# An antibody Fv against a PEP-utilising enzyme mobile domain

The target was the PEP-utilising enzyme mobile domain-containing protein from Actinomycetes.

Target sequence: MNQSNDALPRAGAPDHRVRVLLSPDFDAVEPDEILVAPTTDPSWSSVMFISAALVVDIGSALSHAAVLARELGLPCVVNTRSGTRDLRTGDLVRVDGDAGTVTVLQRA

Starting Fv, numbered sequentially along each chain: VH: EVQLVQSGAEVKKPGSSVKVSCKASGGIFRRQIISWVRQAPGQGLEWMGGIFPILGLLNYAQKFQGRVTITADESTSTAYMELSSLRSEDTAVYYCARLGARGPSIIDSWGQGTLVTVSS VL: NFMLTQPHSVSESPGKTVTISCTRSSGSSSFKILYWYQQRPGSAPTTVIYRGSKRPSGVPDRFSGSIDSSSNSASLTISGLKTEDEADYYCQSLDSEILYSVFGGGTKLTVL

Co-folded model of the target and the binder:
């Protein structure tokens, strides 16, 4: 518990605002947002390309979301089941693709 | 440091084709968007098309649809642009450009340009 | 499809500040990936601003970029003008697809 409070601040991992999308709408997104979606397919590729990280409700290590995110070097958390309902556009979050976690730092 | 080195200048007859190469060094080639842009003498920059190997995406400006072919060879980190049915109006400097969306070290690099002159 | 409109030319004296506009003709009020390029005579373009406001390594901080969503426009501002800044400047933005992009018509900057 107290070790995180005593540690040096994490560097080089900026926190980002959430964008919840239920469909791929390139006009609705800004660069470097955290994309939160129910699932993805190839029509989402442009939106994913400009995102800082990806969070999907449905998916596995072999899903389109996970495979494409890995190819792009994009942090990705899959199978949250309720991410699109639990997160709101504008929330400030930290995504850890290795740990599979999304931490809400500030609600919109 | 991504660098883009293009093939040399060419002189072509009307009706022929030209194929310009663009070899990328540095970075991960398949993660780069390679665009082709031309500039006629005294004119502005004109986008022709682009390729994104990792997504298998390829797109052409409508003006060039049917005459331009853009390809990429990942094994040699080289993109190609071929323009067919050349006309005198195709005389221009042809550039390849890398458009990186992520990371500061992959911010846009431009090739040195390839002059293509179309004359009878 | 949209167009990017730039003034044909601008001029200003050394040491002063100039702003070059880039106005999107239609679509969203924001730009997705916006670049500014500098092209000196006889040379390939080089990037001076990426993603609306960021500078590549080696570009002086007197170059700055901004986006004004309310006017659907972007601006390149060059302060402390130097004679070597005399060049053509182009904006570029992506359309609704990541491969399809649009260039502005270019602006000739003259430093008098």
């Amino acid at each position: 518990m107290n070790q995180s409070n005593d540690a040096l601040p994490r560097a080089g991992a900026p926190d980002h605002r959430v964008r919840v999308l239920l469909s791929p709408d390139f006009d609705a997104v800004e660069p470097d947002e955290i994309l939160v979606a129910p699932t993805t397919d190839p029509s989402w590729s442009s939106v994913m390309f400009i995102s800082a990280a990806l969070v999907v409700d449905i998916g596995s290590a072999l899903s389109h979301a996970a495979v494409l995110a890995r190819e792009l070097g994009l942090p990705c958390v899959v199978n949250t089941r309720s991410g699109t309902r639990d997160l709101r556009t504008g929330d400030l979050v930290r995504v850890d693709g290795d740990a599979g976690t999304v931490t809400v730092l500030q609600r919109a | 440091e991504v660098q883009l080195v293009q093939s040399g200048a060419e002189v072509k007859k009307p009706g022929s084709s030209v194929k310009v190469s663009c070899k990328a060094s540095g970075g991960i080639f398949r993660r780069q968007i390679i665009s082709w842009v031309r500039q006629a003498p005294g004119q502005g920059l004109e986008w022709m098309g682009g390729i994104f190997p990792i997504l298998g995406l390829l797109n052409y400006a409508q003006k060039f649809q049917g005459r331009v072919t853009i390809t990429a060879d990942e094994s040699t980190s080289t993109a190609y642009m071929e323009l067919s049915s050349l006309r005198s109006e195709d005389t221009a400097v042809y550039y390849c450009a890398r458009l990186g969306a992520r990371g500061p070290s992959i911010i846009d690099s431009w090739g040195q340009g390839t002059l293509v002159t179309v004359s009878s | 499809n949209f167009m990017l409109t730039q003034p044909h030319s601008v001029s200003e004296s050394p040491g002063k500040t100039v702003t070059i506009s880039c106005t999107r003709s239609s679509g969203s009020s924001s730009f997705k990936i916006l670049y500014w390029y500098q092209q000196r005579p006889g040379s390939a373009p080089t990037t001076v601003i990426y993603r609306g406001s960021k500078r590549p390594s080696g570009v002086p901080d007197r170059f700055s970029g901004s986006i004004d969503s309310s006017s659907n426009s972007a601006s390149l501002t060059i302060s402390g003008l130097k004679t070597e800044d005399e060049a053509d400047y182009y904006c570029q933005s992506l359309d609704s697809e990541i491969l399809y992009s649009v260039f502005g018509g270019g602006t000739k900057l003259t430093v008098l």

All structures and binding changes described here were predicted by computation, not measured.

## The light-chain loops

Where VL K32I was made, predicted affinity slipped. In the starting design, the first incumbent, this CDR-L1 lysine hydrogen-bonded to the backbone of target F26, D27 and V29. Isoleucine has no amino group to offer those backbone oxygens, which may explain why the mutant could not be placed reliably on the target.

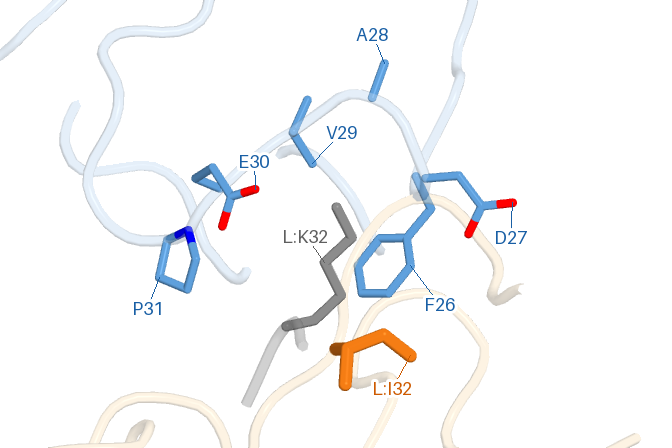
VL K32I laid onto the earlier pose near target F26 to P31, with the old side chain gray, the new one orange and target residues blue. Each close-up shows one of several predicted models, with close polar atoms joined by dashes; some don't hold up in repeat predictions, and the text doesn't count them.

The VL D95A mutant's modelled binding paralleled the incumbent's. Aspartate and alanine alike only grazed target F26, so this CDR-L3 charge seemed to contribute little. The pose shifted and VH A101 lost its packing against target F49, at no evident cost. The substitution was not kept.

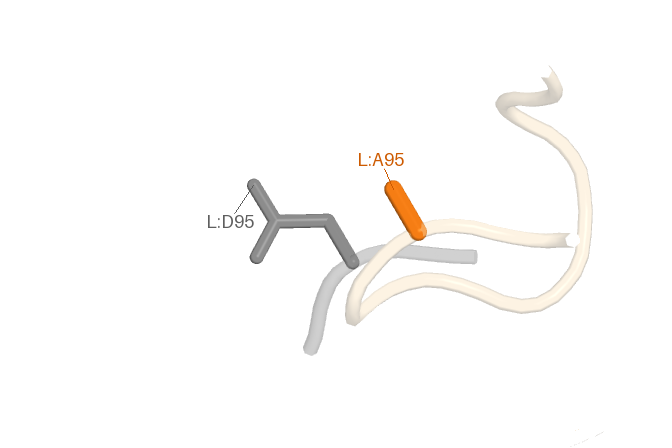
VL D95A, with no target residue close enough to draw.

The bottom line on VL K32Y with VL I98S was poorer predicted binding. The pair removed both the lysine that bonded to the target backbone and a CDR-L3 isoleucine that lay against target S46 and F49. No dependable pose emerged, and either loss could have contributed.

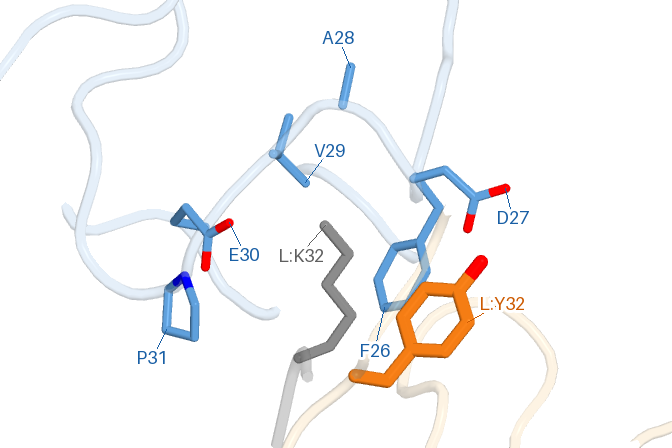
VL K32Y laid onto the earlier pose, beside target F26 to P31.

Taken together, VH A101V and VL K32S appeared to disfavor binding in the model, again leaving the pose uncertain. Serine is probably too short to replace the lysine's hydrogen bonds, although enlarging the CDR-H3 alanine next to target F49 may also have mattered.

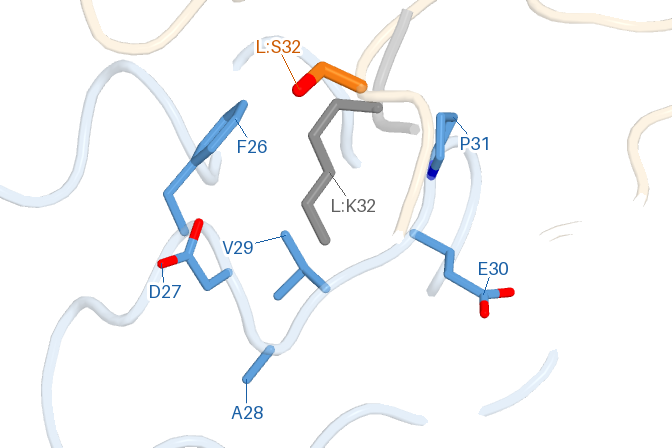
VL K32S beside target F26 to P31.

With VL I98Y, expected affinity was preserved. Tyrosine covered target S46 and F49 as isoleucine had, suggesting that either bulky side chain suited the spot. VL S29 gained a hydrogen bond to target D27 without any clear benefit, and the starting design remained the incumbent.

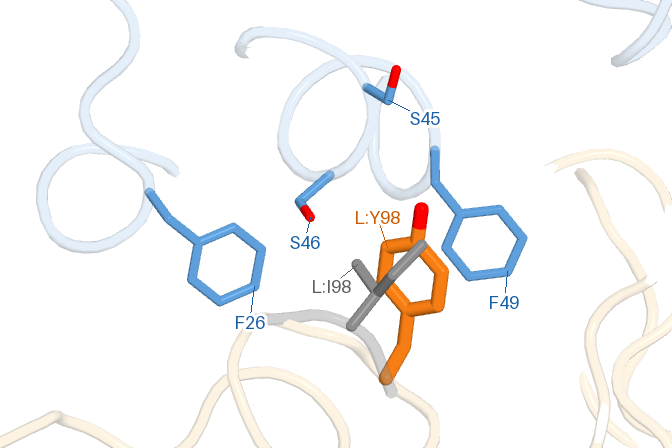
VL I98Y with target F26, S45, S46 and F49.

## CDR-H2 and the target helices

The mutant carrying VH F52L and VH I54V far outperformed the incumbent in predicted binding. The phenylalanine had touched target F49 and L72, whereas leucine kept only F49. Valine retained isoleucine's contacts with target E71 and L72.

The pose shifted, bringing VH L55 against target F49 and letting the VH G103 backbone hydrogen-bond to target D32, while VL I33 eased away from target I50. Smaller hydrophobic side chains may have let the Fv settle better against the helices, though neither substitution was tested alone. Both were carried forward.

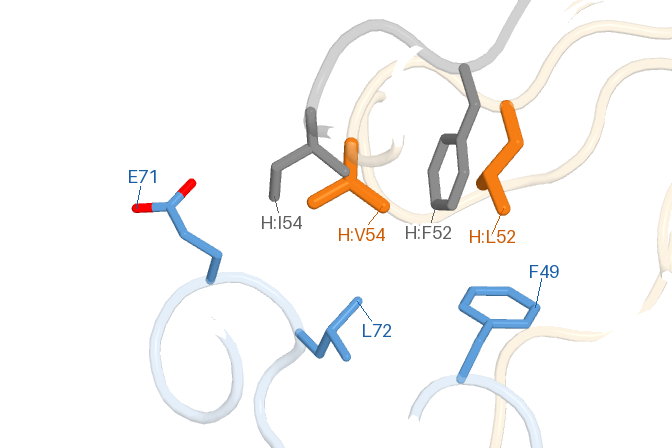
VH F52L and VH I54V with target F49, E71 and L72.

## Around the target's V29 to D32 loop

For VH I106L with VL Y50W, the verdict was no real change in predicted binding. Neither side chain at VH 106 made steady contact, and the new framework tryptophan only brushed target D32, where tyrosine had made no lasting contact. VH R102 gained packing against target S51, but the pair was not kept.

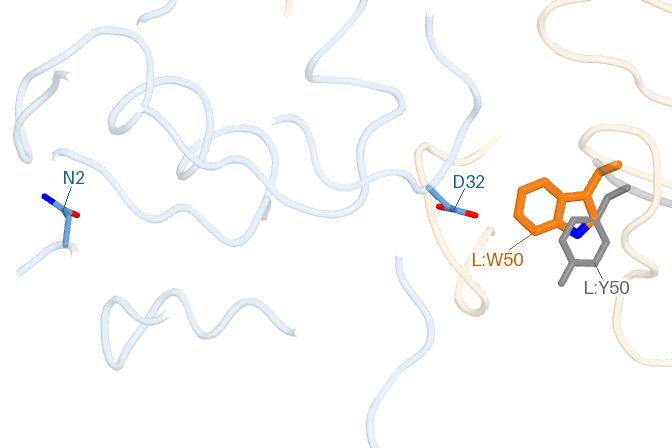
VL Y50W with target N2 and D32.

On its own, VL K32F appeared to disfavor modelled binding severely. In the incumbent, the lysine bonded to the backbone of target D27 and V29 and formed a salt bridge with target E30. Phenylalanine can do neither, and no reliable pose was found. This site seemed to need a long, positively charged hydrogen-bond donor.

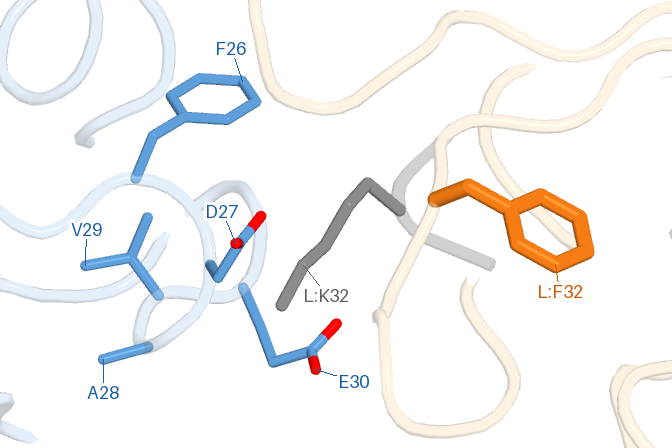
VL K32F laid onto the earlier pose, beside target F26 to E30.

When VH P104K was introduced, computed affinity held steady. Proline had only skimmed target D32, and lysine found no stable partner. The neighboring VH G103 lost its backbone hydrogen bond to D32 without an apparent penalty. A positive charge merely near this acid brought no gain, so proline stayed.

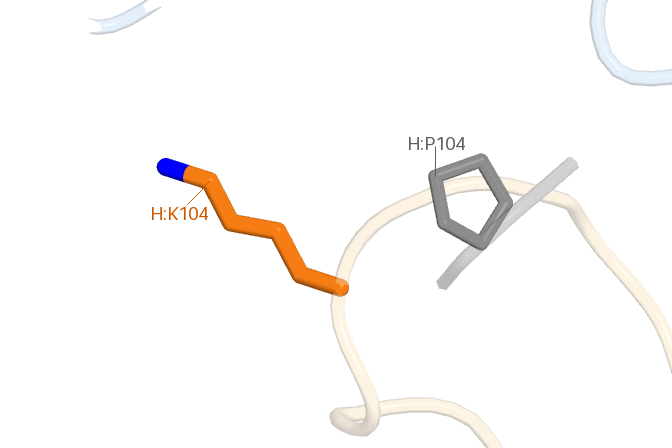
VH P104K, with the old binder laid onto the new pose and no target residue close enough to draw.

The mutant combining VH G103R and VL I33F beat the incumbent in predicted binding. Glycine had offered target D32 only a backbone hydrogen bond, whereas arginine lay against it and formed a salt bridge. Phenylalanine packed against target P31 and I50, which isoleucine had scarcely reached, and VL K32 traded packing at target D27 for V29 and P31. Charge pairing and fuller hydrophobic coverage could each have helped. This mutant became the incumbent.

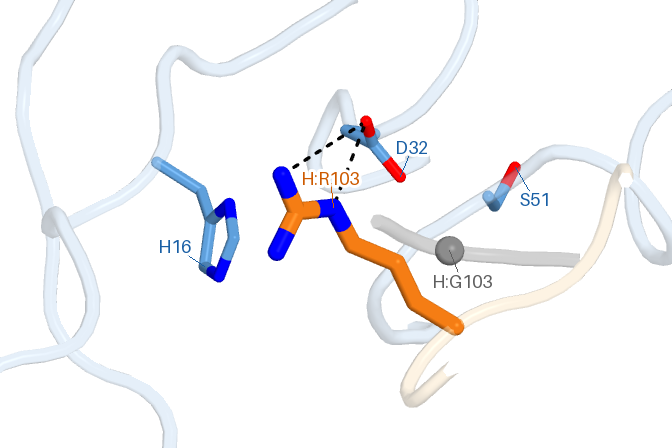
VH G103R with target H16, D32 and S51.

## CDR-H2 and CDR-H3

The upshot of VH L55N with VH R103N was much poorer predicted binding. At VH 55, packing against target S45 and F49 gave way to a hydrogen bond with S45. At VH 103, the salt bridge to target D32 disappeared, and elsewhere VH V54 lost target L72. The new hydrogen bond apparently could not repay those losses.

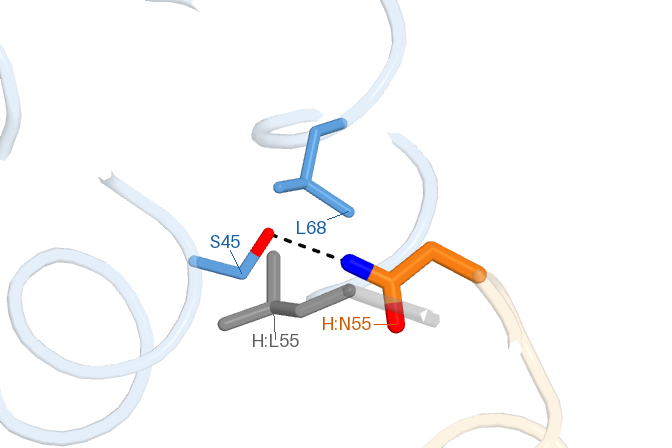
VH L55N near target S45 and L68, with the old binder laid onto the new pose.

Taken alone, VH L55V was predicted to disfavor binding strongly. Valine kept target S45 and picked up L68 but no longer reached F49. The effects spread, with VH V54 losing target L72 and VH R103 losing its hold on target D32. Being hydrophobic was evidently not enough here, and leucine's extra reach probably mattered.

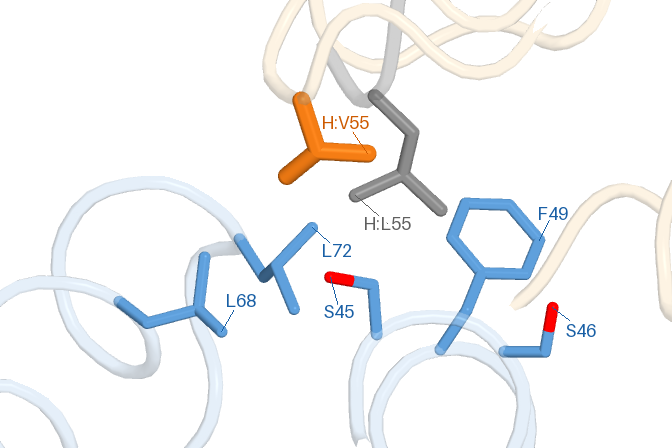
VH L55V with target S45, S46, F49, L68 and L72.

Where VH L52N and VH R103L were made, expected affinity fell sharply. Asparagine hardly touched target F49, which leucine had packed against, while the new leucine at VH 103 could not form a salt bridge with target D32. A polar group now faced an aromatic ring and a nonpolar one faced an acid. Either mismatch could explain the drop.

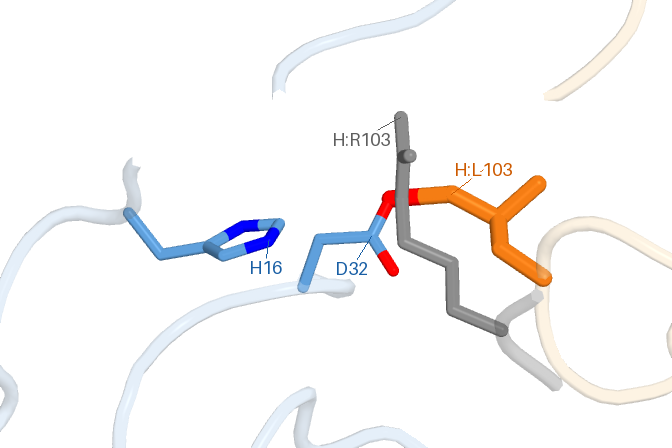
VH R103L with target H16 and D32.

## The surface around target F26, F49 and L72

The VL S96L mutant's modelled binding surpassed the incumbent's. The small CDR-L3 serine had made only glancing contact with target F26, S46 and I50. Leucine packed against target F26 and F49, plausibly burying more of their aromatic surface. VH V54 also gained F49, although VH R31 lost a hydrogen bond to the backbone of target R70. The substitution was carried forward.

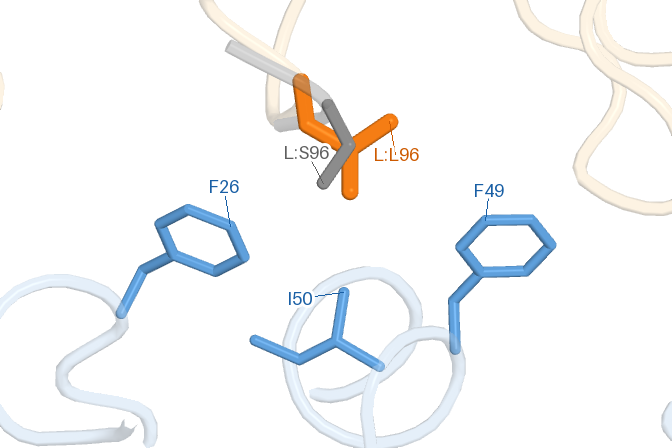
VL S96L with target F26, F49 and I50.

The bottom line on VH A101T was that predicted binding was unaffected. Threonine rested against target F49, where alanine had only grazed P31, F49 and I50. Several contacts formed elsewhere, while VH R102 swapped target L72 for I50. The added contacts did not explain the flat result, and alanine stayed.

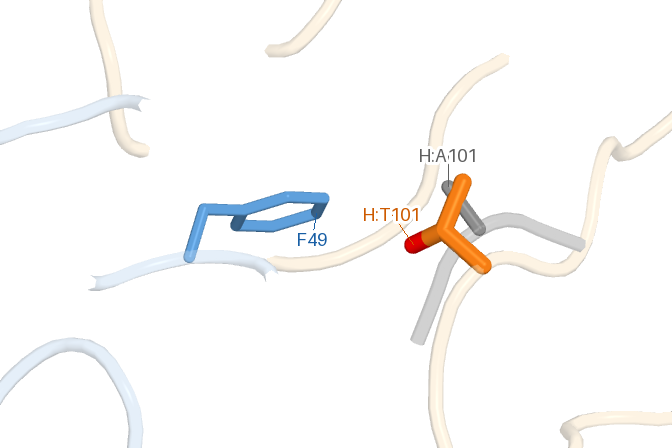
VH A101T beside target F49.

As a pair, VH R30H and VH V54N appeared to disfavor binding heavily in the model. The CDR-H1 arginine had lain against target E71 and bonded to its backbone, but the shorter histidine hardly reached it. Of valine's contacts with target F49, E71 and L72, asparagine kept only L72. VH R31 also lost its bond to E71, and VH R102 its packing against F49 and L72. Lost reach and lost hydrophobicity were both plausible causes.

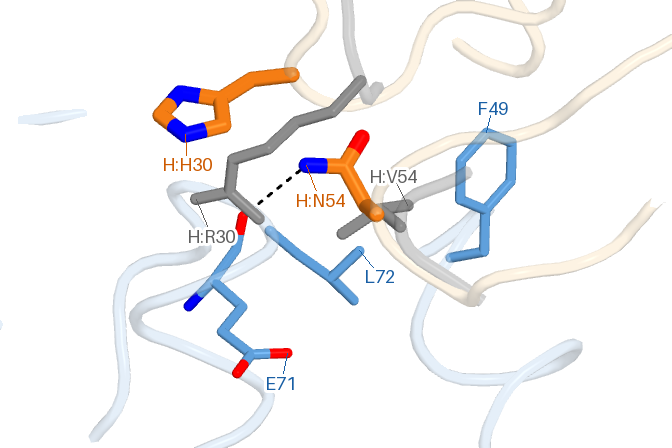
VH R30H and VH V54N with target F49, E71 and L72.

With VH L52I and VH L55D, computed affinity dropped steeply, and no trustworthy pose remained. Both leucines had touched target F49, and VH L55 also met target S45 and L68. Burying a charge in that largely nonpolar patch was probably costly, though isoleucine's different branching may have contributed.

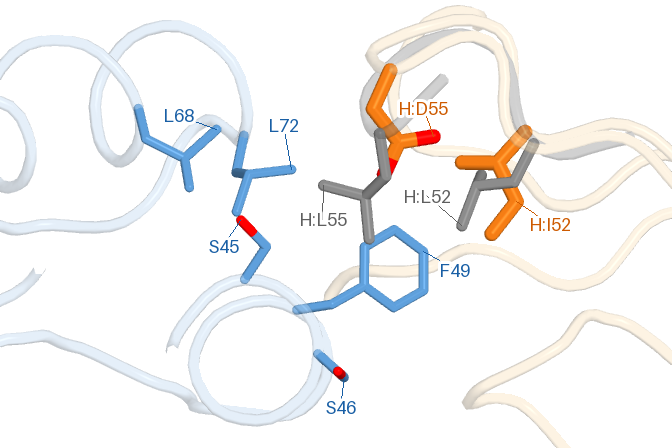
VH L52I and VH L55D with target S45, S46, F49, L68 and L72.

The VL S29G mutant's predicted binding matched the incumbent's. Serine had only brushed target D27 and glycine made no steady contact, consistent with a peripheral position. VL K32 lost its packing against target E30 at no evident cost. The incumbent stood.

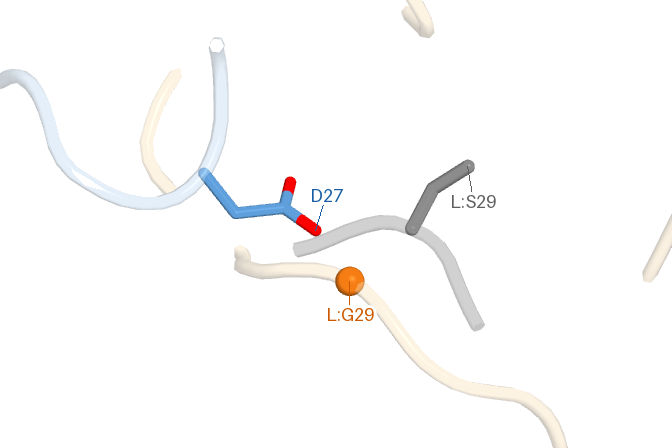
VL S29G beside target D27.

## The interface as a whole

The best design overall carried VH F52L, I54V and G103R with VL I33F and S96L. It was predicted to bind far better than the start, and its interface was modelled with confidence.

Final Fv: VH: EVQLVQSGAEVKKPGSSVKVSCKASGGIFRRQIISWVRQAPGQGLEWMGGILPVLGLLNYAQKFQGRVTITADESTSTAYMELSSLRSEDTAVYYCARLGARRPSIIDSWGQGTLVTVSS VL: NFMLTQPHSVSESPGKTVTISCTRSSGSSSFKFLYWYQQRPGSAPTTVIYRGSKRPSGVPDRFSGSIDSSSNSASLTISGLKTEDEADYYCQSLDLEILYSVFGGGTKLTVL

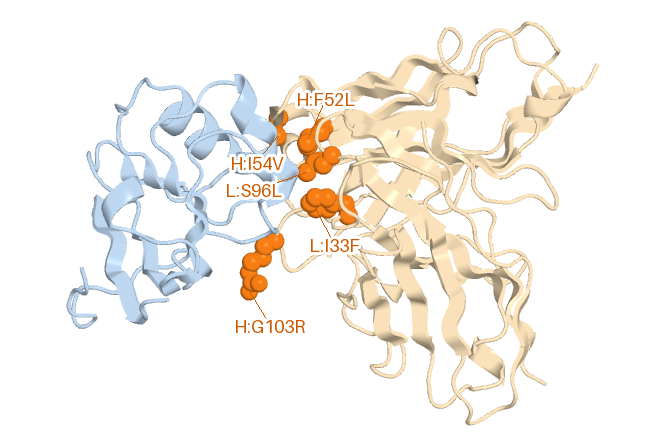
The final complex, with the target pale blue, the binder pale orange and side chains that differ from the start as orange spheres.

The predictions favored hydrophobic side chains of well-matched size around target F49, L68 and L72, supplied by VH L52, V54 and L55. The first two arrived together as smaller replacements, yet shortening VH 55 to valine was very costly. On the light chain, they favored larger nonpolar residues, with VL L96 against target F26 and F49, and VL F33 against target F26, P31 and I50.

Around that patch, the favored contacts came from long, basic side chains. VL K32 bonded to the backbone of target F26 and V29, VH R30 and R31 to that of target E71, and VH R102 to that of target F49 and L72. VL R51 formed a salt bridge with target D32. VH R103, whose benefit was seen only alongside VL F33, packed against the same acid in the final model.

The predictions argued against replacing VL K32, since every mutant lacking it fared worse. They also disfavored polar or charged residues at VH 52, 54 and 55, although these were tested only in pairs. Substitutions that left a position with little or no target contact made little difference to predicted binding.